Student: Which surface of this bacterial response regulator does the nanobody cover?

Target: VMTRVLIIEDEESYREATAFMLRKEGFEVNTAANGADGLEIYSHNGADIVLLDLMMPGLPGTEVCRQLRQRG

Starting nanobody: QVQLVESGGGSVQAGGSLRLSCAASGYTLSNFIIGWFRQAPGKEREGVAALSTRSGSTYYADSVKGRFTVSLDNAKNTVYLQMNSLKPEDTALYYCAALSLFGGGGIEIKGFQYWGQGTQVTVSA

Predicted starting complex, target first:
């Protein structure tokens, strides 16, 4: 049973590097480039840890955080 | 509270070498991912290299593989980035950052929480 991580990050290089390292540490990792996609993945797959960039364009990171806490 | 201080930046000619240091204080780096990132003016931030202090696993961006090496000195609580065969396109402000691998029950929302202030690397043709 692997700890599930969801990375919500718009910067591709940052997102890819972080996902790679966490997978090597034994985490199950899903990624999203924006908050809306992140929330969709969370709804279907869940997560134990969410790595969230609060400065993302579109849906504000603070609103993503609020919705995640309501659903969790 | 972890504090990170980068050092070792400077100016070199293409083909030269530099070693960057990321010294941590406040806590021992024992369960972290330490990442090196860089940003040149007008460019997107780029992940360069990373090391897990838990497992020793490493990551290198394709653009630096074979030229850069990340390592940990536990006694000095310092992560190094050895940069060889430097190219003008390596010119950037380099940052180290730490992501804690600690976790608990329930959802945790976090990110790379601790960042250094950066050290400039300039490579002349």
């Amino acid at each position: 049973v692997m700890t599930r991580v969801l990375i919500i990050e718009d910067e591709e290089s940052y997102r890819e590097a972080t996902a790679f390292m966490l997978r090597k540490e034994g985490f199950e990792v899903n990624t999203a480039a924006n908050g809306a996609d992140g929330l969709e993945i969370y709804s279907h797959n869940g997560a134990d840890i969410v790595l969230l960039d609060l400065m993302m364009p579109g849906l504000p990171g603070t609103e993503v955080c609020r919705q995640l806490r309501q659903r969790g | 509270q972890v504090q990170l201080v980068e050092s070792g930046g400077g100016s070199v000619q293409a083909g030269g070498s530099l070693r960057l240091s990321c010294a941590a204080s406040g806590y021992t780096l024992s369960n972290f991912i330490i990442g090196w990132f860089r940003q040149a003016p007008g460019k997107e931030r780029e992940g360069v290299a990373a090391l897990s202090t838990r497992s020793g696993s490493t990551y290198y961006a394709d653009s630096v593989k074979g030229r850069f090496t990340v390592s940990l000195d536990n006694a000095k609580n310092t992560v190094y980035l050895q940069m060889n065969s430097l190219k003008p396109e390596d010119t950037a402000l380099y940052y180290c950052a730490a992501l804690s691998l600690f976790g608990g029950g329930g959802i945790e929302i976090k990110g790379f929480q601790y960042w250094g202030q950066g050290t400039q690397v300039t490579v002349s043709a």

Tutor: It covers the target's helix from Ser13 to Glu25 and the strand around Val50, where CDR3 pairs backbone to backbone. Numbering runs sequentially along each chain, with no antibody scheme. All structures and outcomes here are computed, and none is backed by experiment.

Student: Could the first round's mutations, L101E and I107T, weaken the interaction?

Tutor: Yes, the predicted loss is large. In CDR3, Leu101 rests against the target's Glu25 and Phe27, and Ile107 against its Tyr42 and Val50. The variant has no reliable placement, but charge repulsion and lost hydrophobic surface are plausible causes.

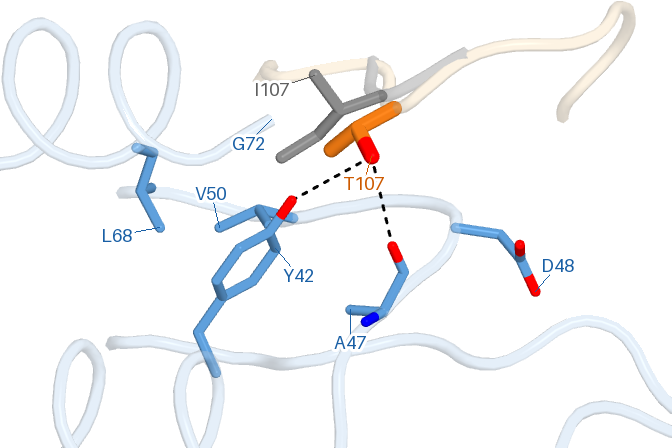
I107T near target Tyr42 and Val50, with the old side chain gray, the new orange and target residues blue. The close-ups each come from a single predicted structure, whose polar contacts are dashed; some don't hold up in repeat predictions, and the text doesn't count them.

Student: How does binding shift, if at all, with K110W and F112M?

Tutor: Downward, in the prediction. Binder Lys110 pairs with the backbone of target Val50 and Leu52, while binder Phe112 lies against target Tyr14 and Thr18. The new arrangement is uncertain; tryptophan may crowd the strand, and methionine lacks a flat ring.

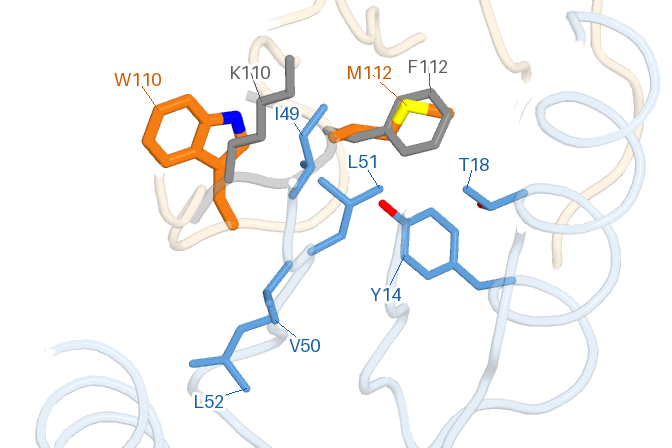
K110W and F112M beside target Tyr14, Thr18 and Ile49 to Leu52.

Student: I'm considering ordering S52K with F112I. Is it better or worse than the parent sequence?

Tutor: Far worse, as modelled. CDR2's Ser52 hydrogen-bonds to target Glu25. Lysine offers a complementary charge but may be too long, and the binder's Phe112 ring goes too. No dependable complex emerges.

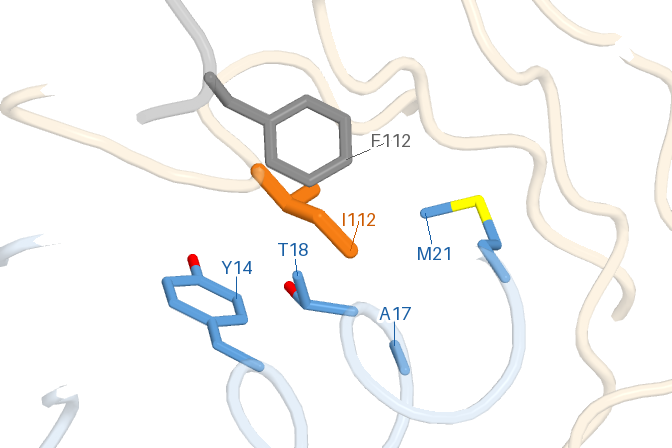
F112I near target Tyr14 and Thr18.

Student: How would G106R and K110I change engagement?

Tutor: They are expected to weaken it. Binder Gly106 only grazes target Asp48, and arginine may restrict a flexible turn, while isoleucine puts a branched side chain at strand-pairing position 110. The new contacts are unresolved.

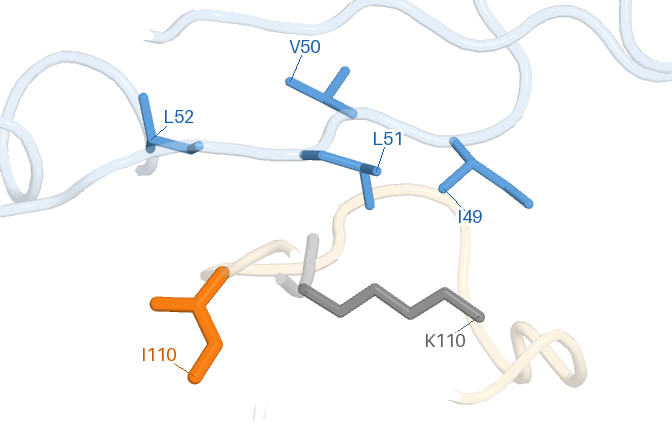
K110I beside target Ile49 to Leu52.

Student: Is S52V with L101I a stronger or weaker binder?

Tutor: Much weaker, by prediction, with no settled placement. Valine lacks the hydroxyl that binder Ser52 offers target Glu25, and isoleucine reshapes the contact with target Phe27. Either could matter.

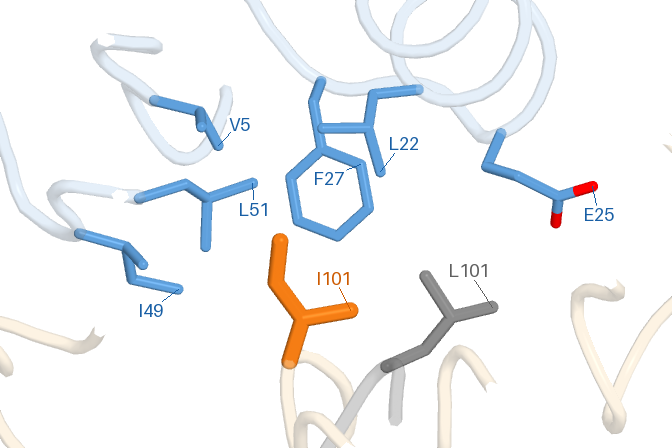
L101I near target Leu22, Glu25 and Phe27.

Student: Could T58D and Y59V weaken the interaction?

Tutor: Yes, probably by a lot. In CDR2, Thr58 only brushes the helix, but Tyr59 covers target Ala17, Phe20 and Met21. The variant's position is unclear, though valine seems too small to cover that patch.

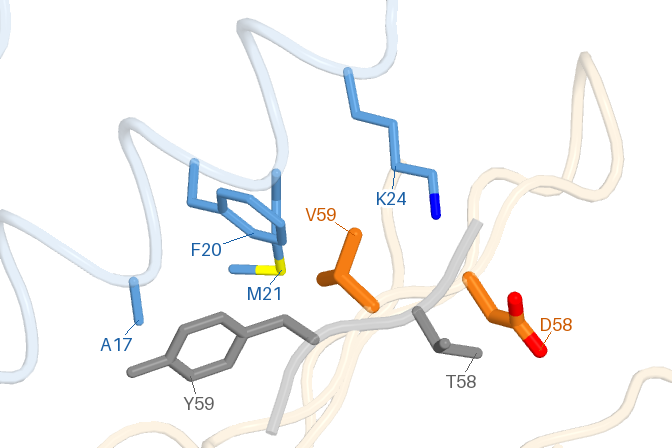
T58D and Y59V facing target Ala17, Phe20, Met21 and Lys24.

Student: Which way does binding move with S55T and F112Y?

Tutor: The computed shift is downward. Binder Ser55 hydrogen-bonds to target Glu25, and threonine keeps that hydroxyl, just as tyrosine keeps the ring facing target Tyr14. With no trustworthy structure, the contacts don't explain the drop.

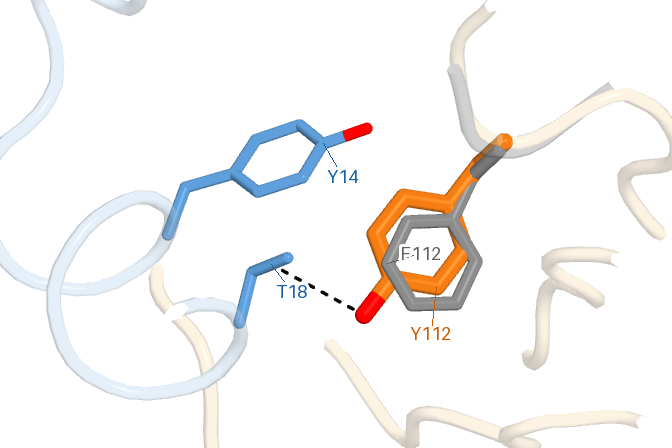
F112Y beside target Tyr14 and Thr18.

Student: Would S55R with T58S be a better or worse order?

Tutor: Far worse, the prediction says, and it finds no clear fit. Position 58 has little contact to lose, so I suspect arginine is too long to replace binder Ser55 against target Glu25.

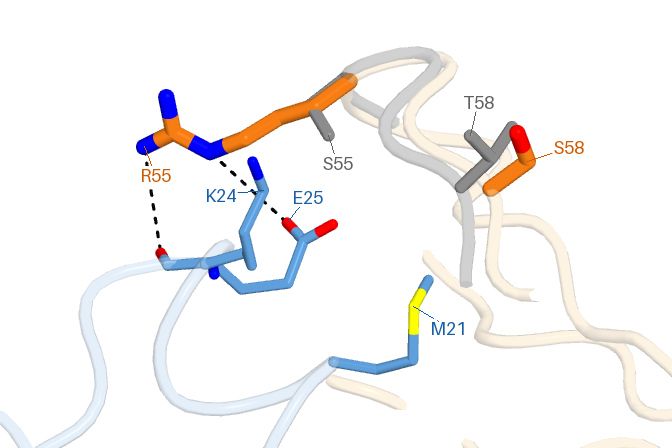
S55R and T58S near target Met21, Lys24 and Glu25.

Student: What would Y59D and I107L do to engagement?

Tutor: Predicted engagement weakens. Aspartate replaces the ring over target Phe20 and Met21 with a charge, while leucine changes the branching against target Val50. The first seems harsher, but no reliable complex confirms that.

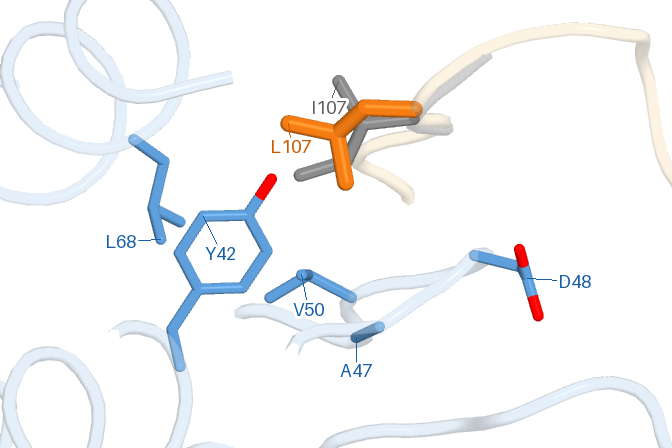
I107L near target Tyr42 and Val50.

Student: Is I33F with E108V stronger or weaker than the parent sequence?

Tutor: Much weaker, as computed. CDR1's Ile33 nestles against target Met21 and Leu22, where a ring may not fit. Binder Glu108 pairs through its backbone with target Asp48 and Val50, which valine could also do, though its placement is unresolved.

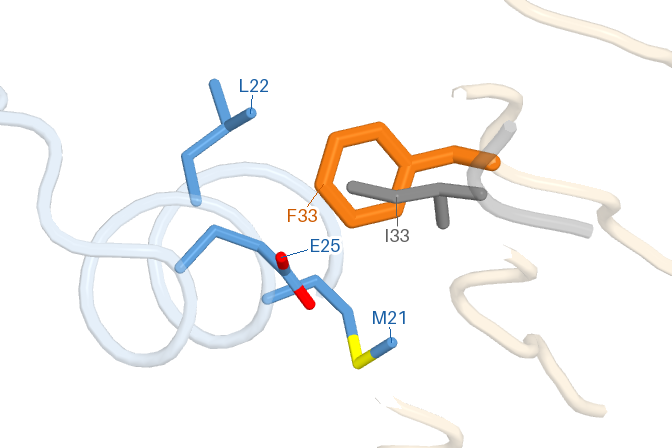
I33F near target Met21, Leu22 and Glu25.

Student: Could R54H and E108R weaken the interaction?

Tutor: Unlikely; they are predicted to strengthen it. Binder Arg54's salt bridge and hydrogen bond to target Glu25 give way to a faint histidine contact, but CDR3 slides along the target strand by two residues. Arg108 now pairs with the target's Val50 and Leu52 and leans on its Leu51. Binder Gly106 takes over pairing with target Asp48 and Val50, and binder Ile107 reaches target Leu52.

Binder Leu99 and Leu101 lose contact with target Leu51 and Phe27, respectively. The new register may outweigh those losses, though neither mutation is tested alone. This variant becomes the parent sequence.

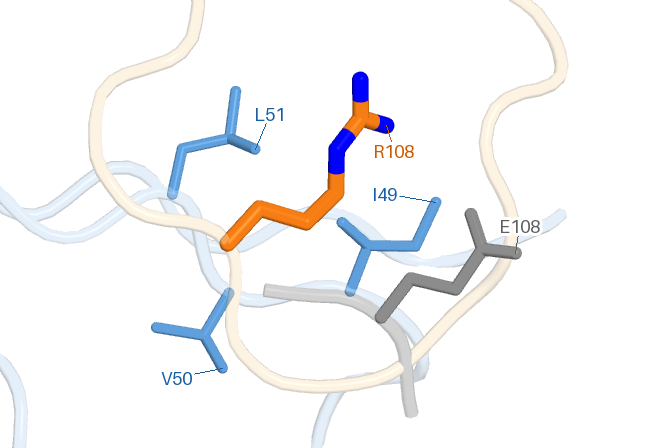
E108R beside target Ile49, Val50 and Leu51, with the old binder laid onto the new pose.

Student: How does binding shift with I107H and K110V?

Tutor: Sharply downward, in the model. Binder Ile107 now sits among target Leu52, Cys65 and Leu68, a greasy site that probably suits histidine poorly. Valine also alters the residue pairing with target Leu52. No convincing complex results.

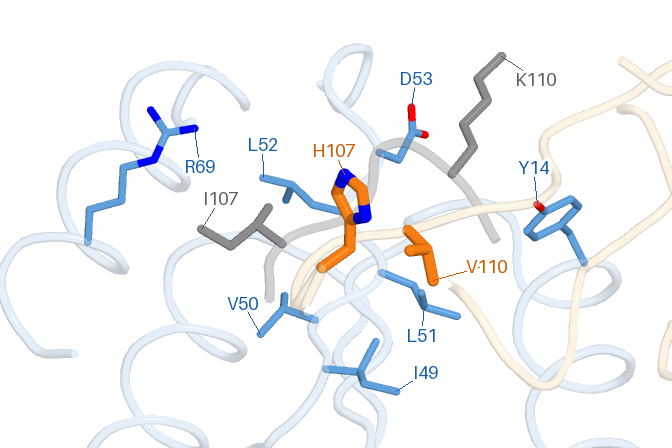
I107H and K110V near target Leu52, Asp53 and Arg69, with the variant laid onto the earlier design's pose.

Student: Should I expect better or worse from ordering G105M with K110V?

Tutor: Expect far worse, with no firm placement. Binder Gly105 skims target Asp48 and Ile49, and methionine may hinder the loop's turn. K110V appears in both of these losses, making it suspect, but it is never isolated.

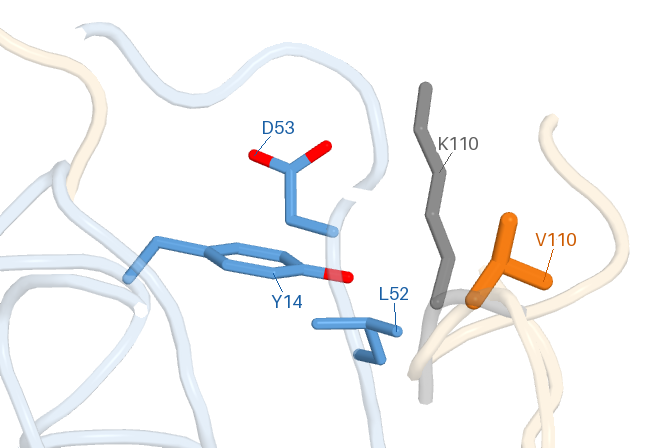
K110V near target Tyr14, Leu52 and Asp53.

Student: How would A50L and L101R change engagement?

Tutor: They strengthen modelled engagement. CDR2's Ala50 touches target Met21, and leucine reaches target Ala17 as well, plausibly filling spare room. Arg101 gives up leucine's contact with target Glu25 and finds no steady partner. Meanwhile binder Phe32 gains target Glu25, and binder Phe102 gains target Leu22 and Phe27, so repacking may contribute. Both mutations join the parent sequence.

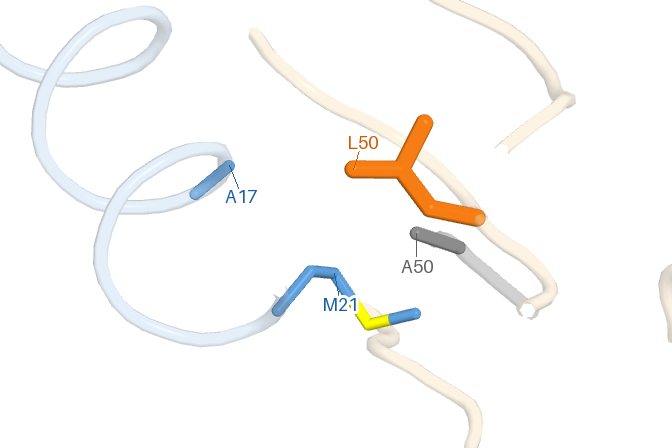
A50L against target Ala17 and Met21.

Student: Is F102M with F112V stronger or weaker?

Tutor: Predicted to be much weaker. Binder Phe102 fits among target Leu22, Phe27, Ile49 and Leu51, and binder Phe112 covers target Tyr14 and Thr18. Removing both rings probably leaves gaps, although the resulting structure is uncertain.

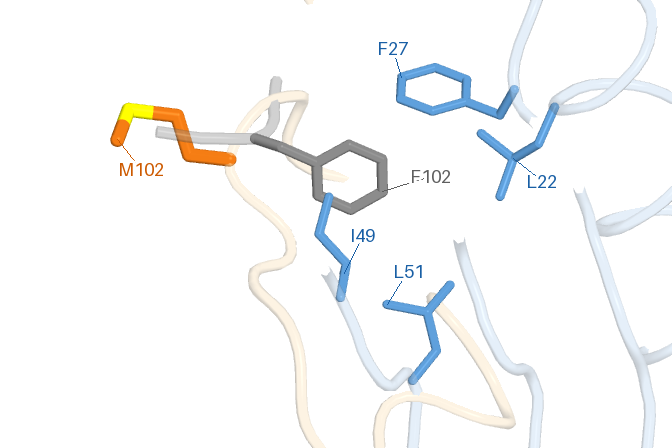
F102M among target Leu22, Phe27, Ile49 and Leu51, with the variant laid onto the earlier design's pose.

Student: Could S55D and I109L weaken the interaction?

Tutor: Yes, likely severely, and no clear fit is found. Aspartate puts a negative charge where binder Ser55 bonds to target Glu25. That looks more disruptive than exchanging binder Ile109 for leucine against target Leu54.

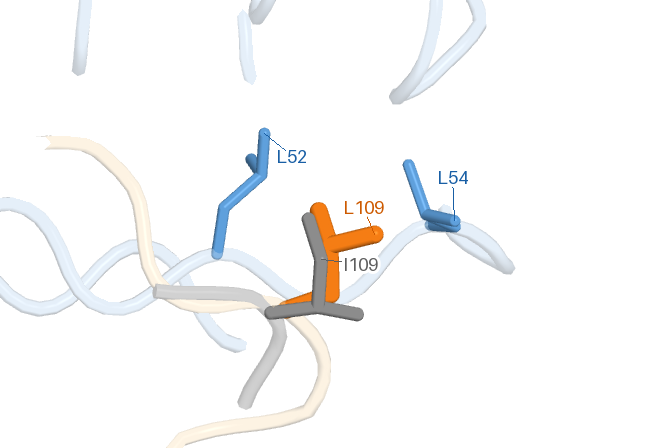
I109L near target Leu52 and Leu54.

Student: Does binding shift with L50W and F102L?

Tutor: It falls steeply in the prediction. Tryptophan may overfill the space by target Ala17 and Met21, while leucine may underfill the pocket by target Leu22 and Phe27. Neither idea can be checked without a dependable complex.

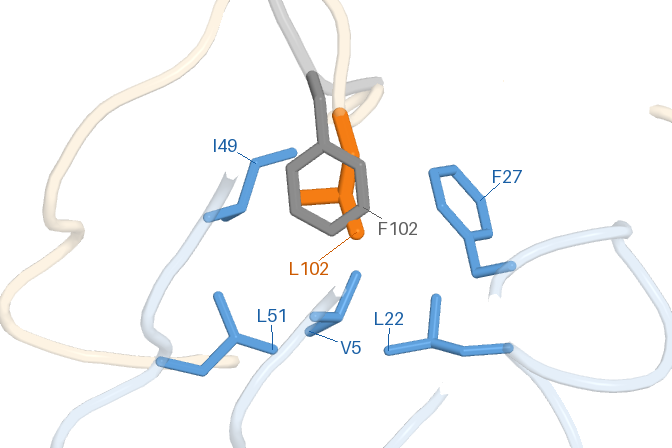
F102L among target Leu22, Phe27, Ile49 and Leu51.

Student: If I order I33N with Y59F, is it better or worse?

Tutor: Far worse, as computed, with its placement in doubt. Asparagine brings a polar group to binder Ile33's contact with target Met21. Phenylalanine keeps the ring over target Phe20, so I suspect I33N more.

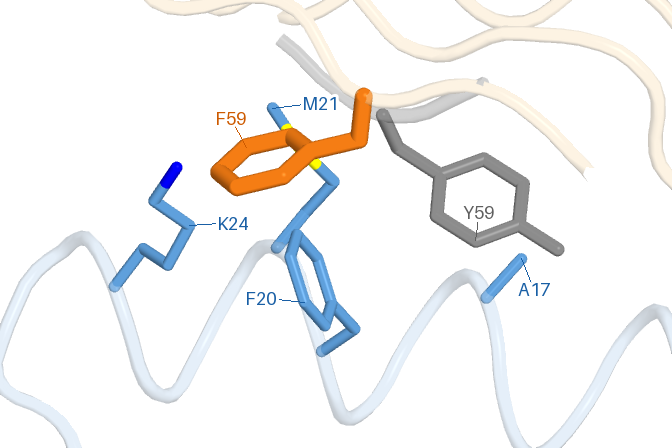
Y59F near target Ala17, Phe20 and Met21, with the variant laid onto the earlier design's pose.

Student: How would K110P and F112Y change engagement?

Tutor: They are predicted to weaken it. Proline, with no amide hydrogen or charge, loses binder Lys110's backbone bond to target Leu52 and salt bridge to target Asp53. Tyr112 keeps the ring contacts and hydrogen-bonds to target Thr18, but binder positions 111 and 112 lose their backbone bonds to target Tyr14. Gains by binder Thr58 at target Lys24, and binder Ile109 at target Leu52 and Cys65, apparently don't compensate.

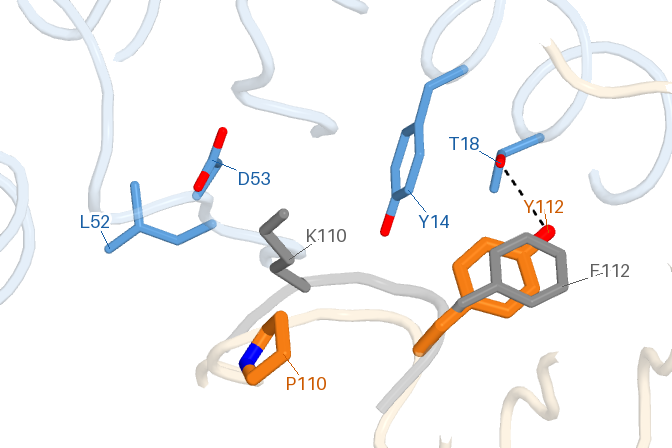
K110P and F112Y near target Tyr14, Thr18, Leu52 and Asp53.

Student: Which design is best overall?

Tutor: The one carrying A50L, R54H, L101R and E108R. It is predicted to be far better than the start, with a moderately confident interface.

Final nanobody: QVQLVESGGGSVQAGGSLRLSCAASGYTLSNFIIGWFRQAPGKEREGVALLSTHSGSTYYADSVKGRFTVSLDNAKNTVYLQMNSLKPEDTALYYCAALSRFGGGGIRIKGFQYWGQGTQVTVSA

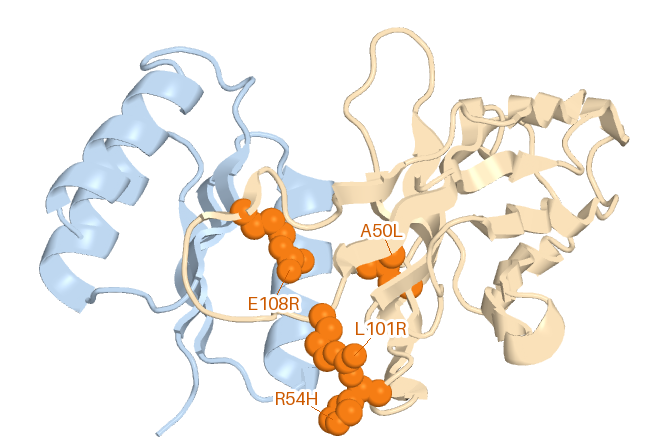
The final complex, target pale blue and binder pale orange, with side chains that differ from the start as orange spheres.

Student: So what does this target want from a binder?

Tutor: The predictions favor a CDR3 that pairs with the target's Asp48, Val50 and Leu52 through Gly106, Arg108 and Lys110, with that lysine also bridging to target Asp53. They favor hydrophobic side chains alongside: binder Phe102 between helix and strand, and binder Ile107 against target Leu52 and Leu68.

On the helix, they favor binder Ile33, Leu50 and Tyr59 around target Met21, and binder Phe37, Phe112 and Trp115 around target Tyr14. Compact hydrogen-bond donors at binder positions 52, 54 and 55 meet target Glu25 in the final model, and framework Arg45 bridges to target Glu9 and Glu11.

They disfavor proline in the pairing strand, acids near target Glu25, long side chains replacing the binder's Ser52 or Ser55, and removal of the interface rings. Because every round pairs mutations, these single-position preferences remain inferences.